# Fitting a minibinder to a DUF2023 protein

An aspartate sat beside a patch of leucine and glycine, a charge at the edge of an oily surface. It was the most distinctive residue of the site on our target, the DUF2023 domain-containing protein from Aminomonas paucivorans.

Here is the target sequence: MQVFLHHVYEYLKGVRQLILHTTLTEHLCEMEARLRKEEIAYVAYPLGCSRVNLFFGNPLCVEVVRRIAKPNLTEWTEEEDFILGILLGYDKLQQCRRFLDFRERSRERLVG

And here is the starting binder, 64 residues long: MSLRERLRQALEDFEGAVEQAEQLLVRFGMSEEMFRLQLEDAFDDYVRSVRRILREHAAEQAAQ

In silico complex, binder last:
Amino acid sequence: MQVFLHHVYEYLKGVRQLILHTTLTEHLCEMEARLRKEEIAYVAYPLGCSRVNLFFGNPLCVEVVRRIAKPNLTEWTEEEDFILGILLGYDKLQQCRRFLDFRERSRERLVG
Amino acid sequence: MSLRERLRQALEDFEGAVEQAEQLLVRFGMSEEMFRLQLEDAFDDYVRSVRRILREHAAEQAAQ
């Protein structure tokens, strides 16, 4: 709960526009109640039977996550992963470099 | 679920939380400070889960 509340604070201060918080399913109801009280958009995806990925923040960012609609980050394409990395906002230059490296390798494979 | 299966699940949940925090650190550039805080939070959840599982098991044994 302390990390979750810290993330809510970051969003409310405008430090981040999208948060990804992984938690136990048993905590989800309390977290959803807090997000609804603060009028923060969110979507939750189960990770197996006991954990969830909770995305919350700006409604536009959350809608992008809903359109991708994959619960496990390992299932995301490189393009989707780049979008998420930019939205999370920790290190945009790292995300750009990783994406450009991916595009360069993909182009090389297609050429031969 | 047996006691062993419940304890195994709690461990798997902790391992999953560590894996997720590592992905945020390595793939998405989360700070090392936040990484440590997330690991500490995951470990606290794990300890609480184990304590709950053992308490519930003891109660179930007393009811039999």

Nothing you will see was measured; every structure and every effect on binding was predicted. The binder met the target with two helices and their connecting loop. A script chose the swaps, always in the binder, and each mutant was compared with its parent, the best design up to then.

## 1. Positions 23, 27 and 28

The predicted effect of Gln23→Gly/Arg27→Ala/Phe28→Met on binding was negative, and no reliable pose emerged. In the parent's first helix, Gln23 grazed the target, Arg27 formed a salt bridge with target Asp81, and Phe28 lay against target Asp81, Leu84, Gly85 and Leu88. Losing the charge or the ring could have hurt, as could glycine in a helix.

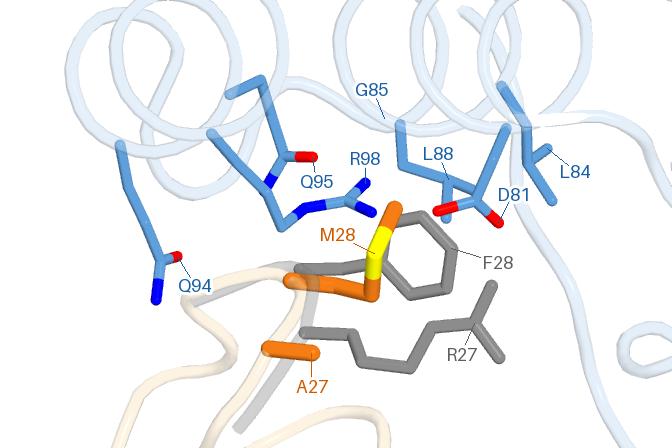
Arg27→Ala/Phe28→Met laid onto the parent's pose near target Asp81, Leu84 and Leu88, with old side chains gray, new ones orange and target residues blue. Dashes in these pictures mark polar contacts in a single prediction; the text counts only contacts that most of the models share.

## 2. Position 28

Phe28→Tyr seemed to enhance predicted affinity greatly. The ring kept its packing and added a hydrogen bond to target Asp81, along with a backbone bond to target Gln95. Next door, binder Arg27 gained a salt bridge to target Glu78 and a backbone bond to target Gln94. Tyrosine apparently suited both sides of this patch, offering a ring to the leucines and a hydroxyl to the aspartate. This mutant became the parent.

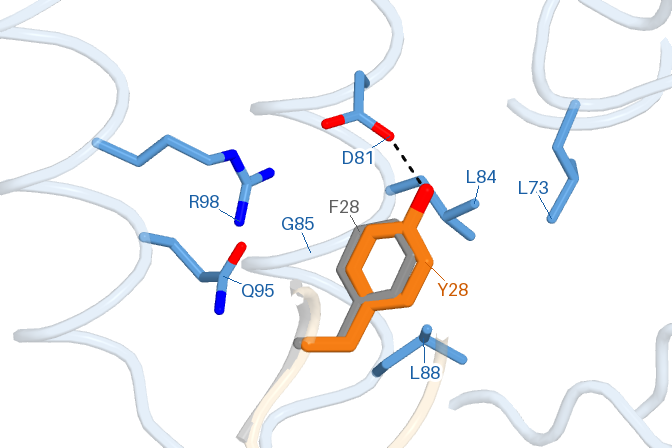
Phe28→Tyr among target Asp81, Leu84, Gly85 and Leu88.

## 3. Positions 29 and 34

The likely effect of Gly29→Asp/Met34→Gln was that predicted binding got much weaker, with no dependable pose. The binder's loop residue Gly29 had skimmed target Tyr90, Asp91, Gln94 and Gln95, while Met34, in the second helix, had rested on target His6 and His7. Aspartate may have strained the turn or repelled Asp91, and glutamine may have been too polar to replace methionine.

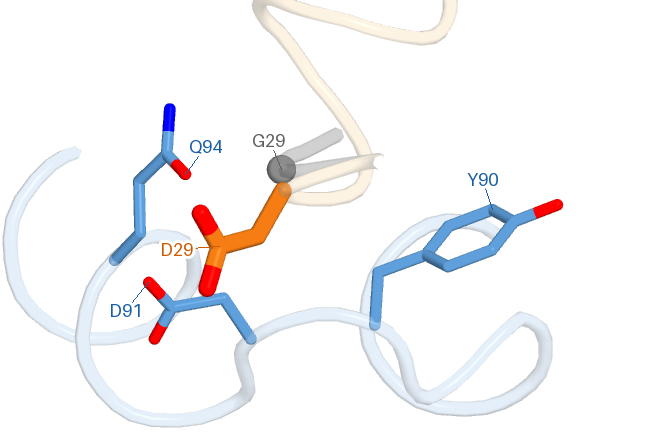
Gly29→Asp laid onto the parent's pose beside target Tyr90, Asp91 and Gln94.

## 4. Positions 26, 30 and 41

Val26→Ile/Met30→His/Asp41→Glu left predicted affinity far below the parent's, and the placement became uncertain. Binder Val26 had made a backbone hydrogen bond to target Gln94, Met30 had leaned on target Tyr90, and Asp41 on target Val3. Histidine was the biggest change in chemistry, but we could not assign the loss to one swap.

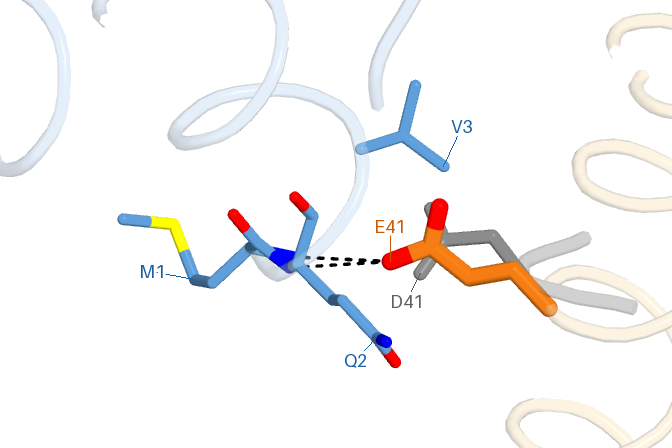
Asp41→Glu near target Met1, Gln2 and Val3.

## 5. Positions 28 and 37

Against the parent, Tyr28→Phe/Leu37→Tyr was predicted to be far weaker, and it had no trustworthy pose. It removed the hydroxyl facing target Asp81 and put a large ring where leucine had only brushed target Val3. The starting design had docked with Phe28, so crowding at binder position 37 may have added to the damage.

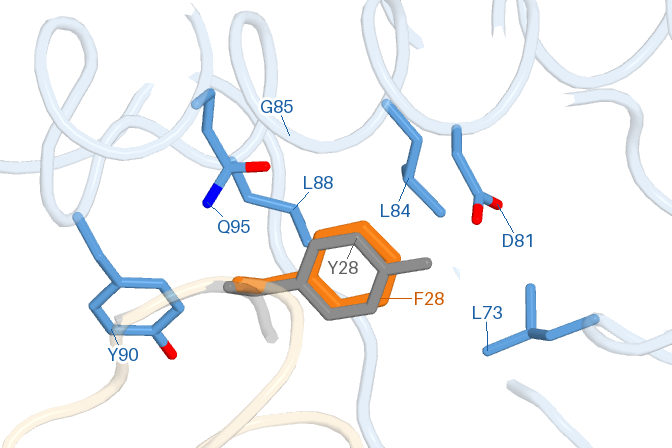
Tyr28→Phe beside target Asp81, Leu84, Gly85 and Leu88.

## 6. Positions 13 and 20

The computed effect of Asp13→Asn/Gln20→Arg on binding was positive. Both swaps lay in the first helix. Asn13 kept the hydrogen bond to target Ser50 and the contact with target Leu24, and also packed against target Arg51. Where Gln20 had simply rested on target Thr22, Arg20 also reached target Leu20 and Leu73 and hydrogen-bonded to target Thr22 and Asn53. Arginine's long stem and polar tip plausibly suited this mixed surface, though the swaps shared the credit. We carried both forward.

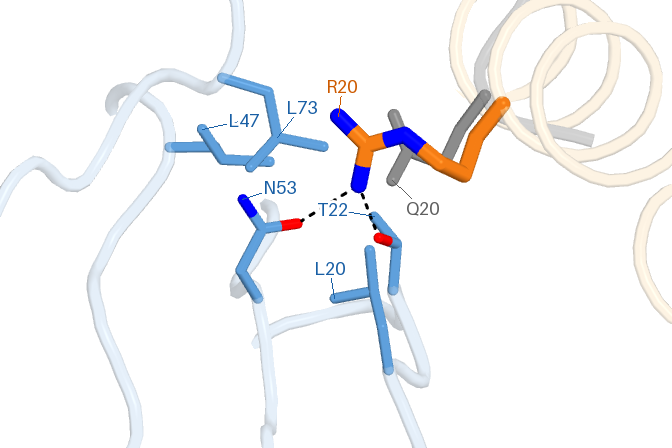
Gln20→Arg near target Leu20, Thr22, Asn53 and Leu73.

## 7. Positions 24, 34 and 37

Leu24→Ala/Met34→Phe/Leu37→Tyr seemed to diminish modelled affinity severely, leaving no convincing pose. Binder Leu24 had made glancing contact with target Leu20 and Leu88, and alanine offered still less reach. The second helix, meanwhile, took two rings where it had faced target Val3, His6 and His7, perhaps more bulk than would fit.

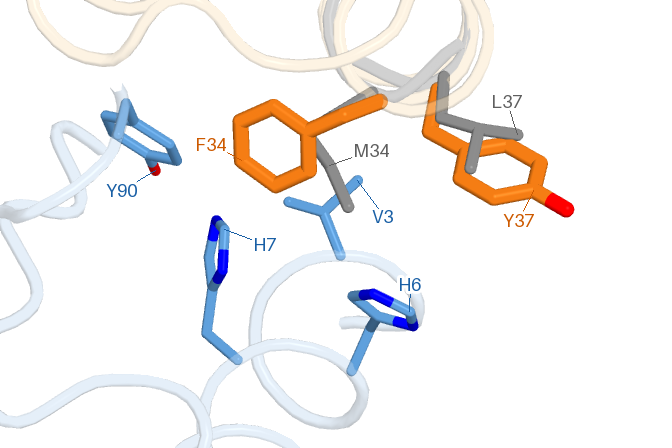
Met34→Phe/Leu37→Tyr laid onto the parent's pose by target Val3, His6 and His7.

## 8. Positions 20 and 45

With Arg20→Gln/Asp45→Ser, predicted binding became much weaker. Gln20 still hydrogen-bonded to target Thr22 but no longer reached target Leu20, Asn53 or Leu73. In the second helix, Asp45 had touched target Leu24 and hydrogen-bonded to target His27, whereas serine held no lasting contact. Binder Asn13 also slipped off target Arg51. Both replacements were probably too short.

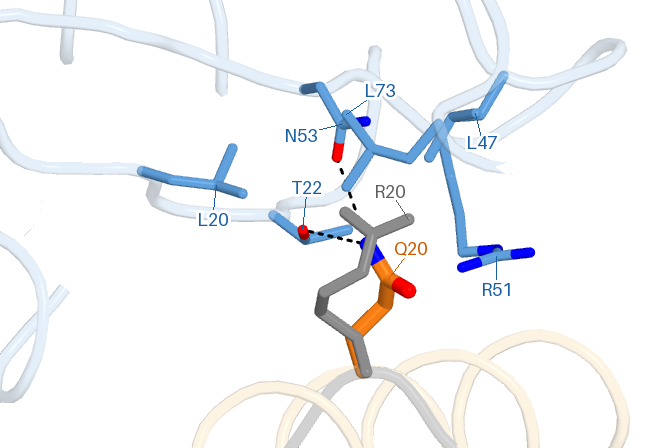
Arg20→Gln near target Leu20, Thr22, Asn53 and Leu73.

## 9. Position 20

Arg20→Phe left predicted affinity below the parent's. The ring lay on target Leu20, His21 and Thr22, but gave up target Leu73 and the hydrogen bonds to target Thr22 and Asn53. A backbone bond gained between binder Gly29 and target Gln94 did not compensate. This lone swap suggested that packing was not enough here, and that arginine's polar tip mattered.

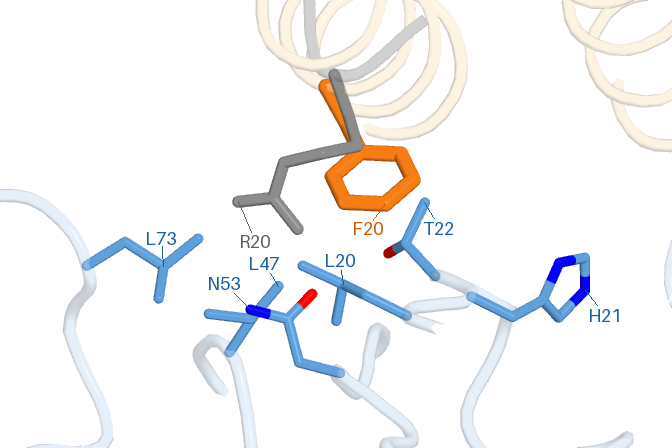
Arg20→Phe beside target Leu20, His21, Thr22 and Asn53.

## 10. Positions 37 and 48

Leu37→Met/Arg48→Gln and the parent were predicted to bind about equally. Met37 brushed target His6 as well as Val3, and binder position 48 had no stable target contact before or after. Little changed at the interface, and we kept the parent.

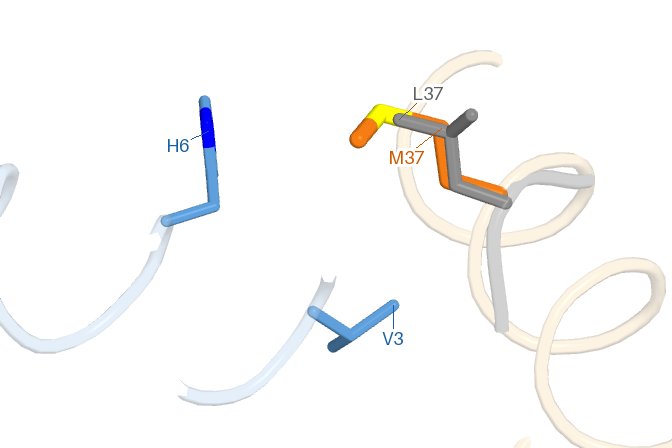
Leu37→Met near target Val3 and His6.

## 11. Positions 13 and 26

The predicted effect of Asn13→Asp/Val26→Ala on binding was strongly negative, with no credible pose. Asn13 had engaged target Leu24, Ser50 and Arg51, but earlier designs had docked with aspartate there. Val26 had bonded to target Gln94 through the backbone, which alanine also has. The contacts did not explain so large a loss.

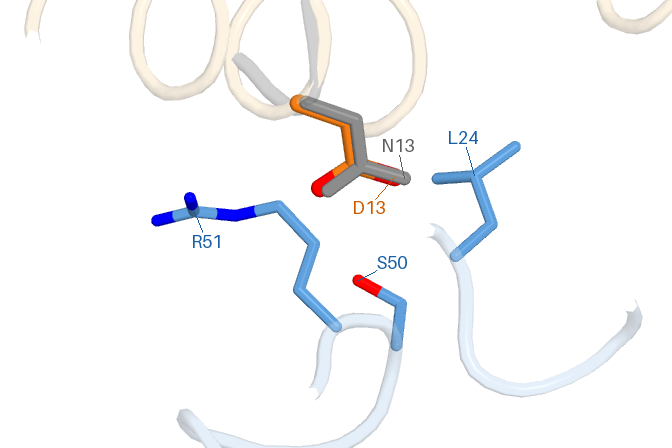
Asn13→Asp laid onto the parent's pose by target Leu24, Ser50 and Arg51.

## 12. Positions 4, 24 and 37

Arg4→Glu/Leu24→Met/Leu37→Met seemed to enhance computed affinity. Binder position 4 made no lasting target contact either way. Met24 traded leucine's light touches for packing against target Tyr90, and Met37 settled onto target His6. Flexible methionines often fit well against rings. Since Met37 had brought no gain alongside Gln48, Met24 was a tempting explanation, but it was never tested alone. All three swaps entered the new parent.

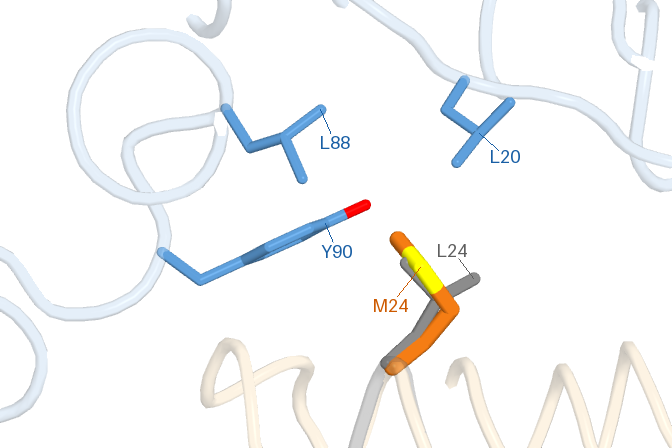
Leu24→Met near target Leu20, Leu88 and Tyr90.

## 13. Positions 30, 37 and 48

The effect of Met30→Thr/Met37→Phe/Arg48→Ala was that predicted binding got far weaker, and the pose was no longer reliable. Arg48 had held no steady contact, so suspicion fell on replacing the methionines that faced target Tyr90 and His6. Threonine may have been too short, or phenylalanine too bulky.

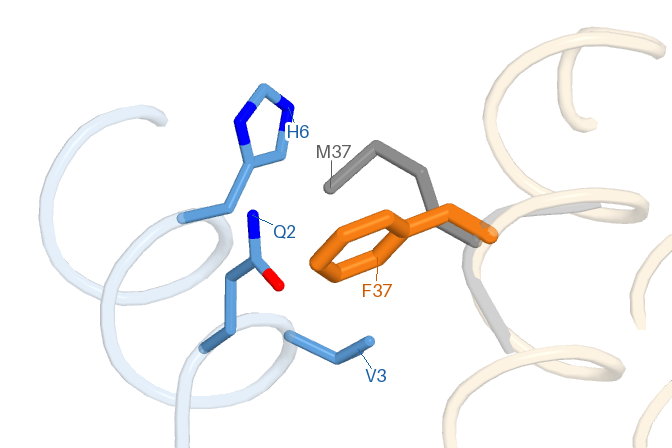
Met37→Phe laid onto the parent's pose near target Gln2, Val3 and His6.

## 14. Position 34

Met34→Tyr put predicted affinity far below the parent's, with no secure placement. Methionine had fitted against target His6 and His7, and replacing it alone was enough to cause the drop. Recall that glutamine and phenylalanine here had also appeared in mutants that fared poorly. The spot seemed to need a side chain both flexible and nonpolar.

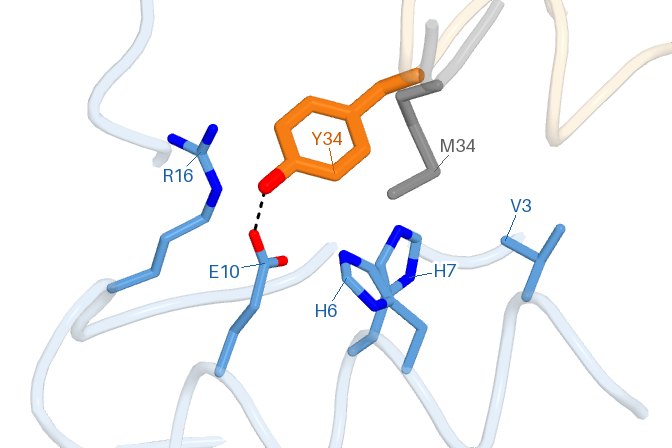
Met34→Tyr near target Val3, His6 and His7.

## 15. Positions 20, 28 and 45

Compared with the parent, Arg20→Asn/Tyr28→Gln/Asp45→Gln was predicted to be much weaker and yielded no dependable pose. It shortened the side chain bonded to target Thr22 and Asn53, removed the ring from target Leu84 and Leu88, and neutralized the partner of target His27. Any of these could have contributed.

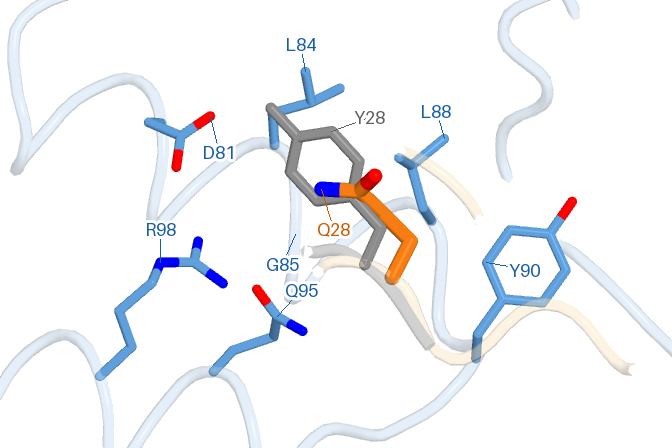
Tyr28→Gln laid onto the parent's pose among target Asp81, Leu84, Gly85 and Leu88.

## 16. Position 38

The modelled effect of Gln38→Met on binding was roughly neutral. Both side chains packed against target Val3 from the second helix. Binder Asp41 gained a hydrogen bond to that valine's backbone, while binder Asn13 lost touch with target Arg51. A more hydrophobic residue apparently bought nothing here, so glutamine stayed.

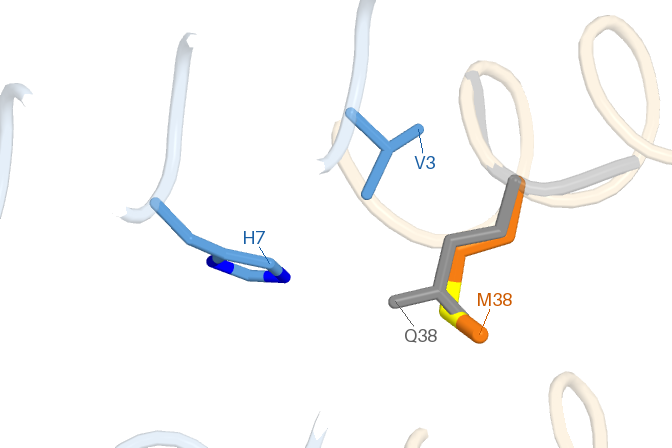
Gln38→Met near target Val3 and His7.

## 17. Position 13

Asn13→Leu seemed to diminish predicted affinity. Leucine packed against target Leu24, Ser50 and Arg51, but could not make asparagine's hydrogen bond to Ser50, and binder Gln9 lost its bond to that serine too. The target's loop appeared to prefer a polar partner, and we kept Asn13.

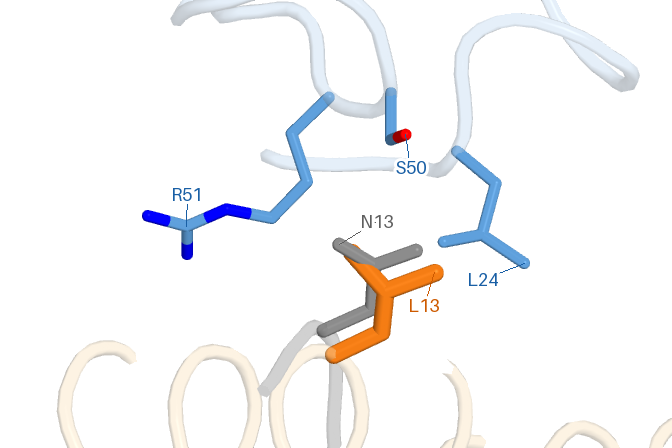
Asn13→Leu beside target Leu24, Ser50 and Arg51.

## What this target wanted

The best design was mutant 12, carrying Arg4→Glu/Asp13→Asn/Gln20→Arg/Leu24→Met/Phe28→Tyr/Leu37→Met. It had a confidently modelled interface and was predicted to bind far better than the start.

Here is its sequence: MSLEERLRQALENFEGAVERAEQMLVRYGMSEEMFRMQLEDAFDDYVRSVRRILREHAAEQAAQ

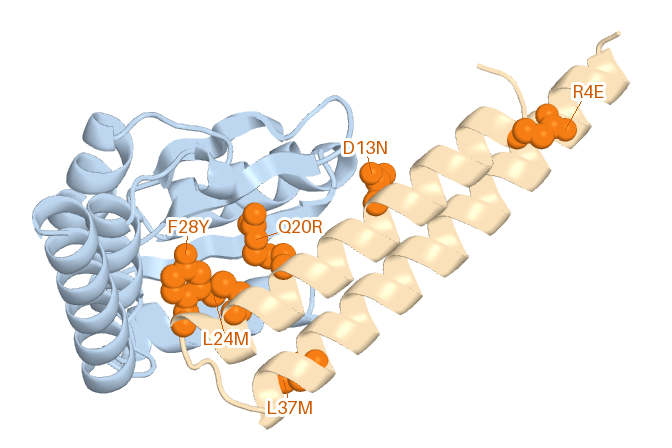
The final complex, with the target pale blue, the binder pale orange and the side chains that differ from the start as orange spheres.

So what did the predictions favor? They favored side chains that packed and hydrogen-bonded at once: binder Tyr28 at target Asp81 and its neighboring leucines, Arg20 at target Thr22 and Asn53, and Asn13 at target Ser50. Single swaps supported each of these.

They also favored flexible, nonpolar methionines against the target's rings, most clearly binder Met34 on target His6 and His7. The case for Met24 and Met30 on target Tyr90, and Met37 on target His6, rested on combined swaps. Charged binder residues completed the modelled interface, with Arg27 facing target Glu78 and Asp81, Asp45 facing target His27, and Arg52 facing target Glu26.

The predictions argued against purely hydrophobic side chains at binder positions 13 and 20, and against tyrosine at 34. More tentatively, they discouraged other rings at 34 or 37, shorter side chains at 20, and changes to the binder's turn around Val26, Gly29 and Met30.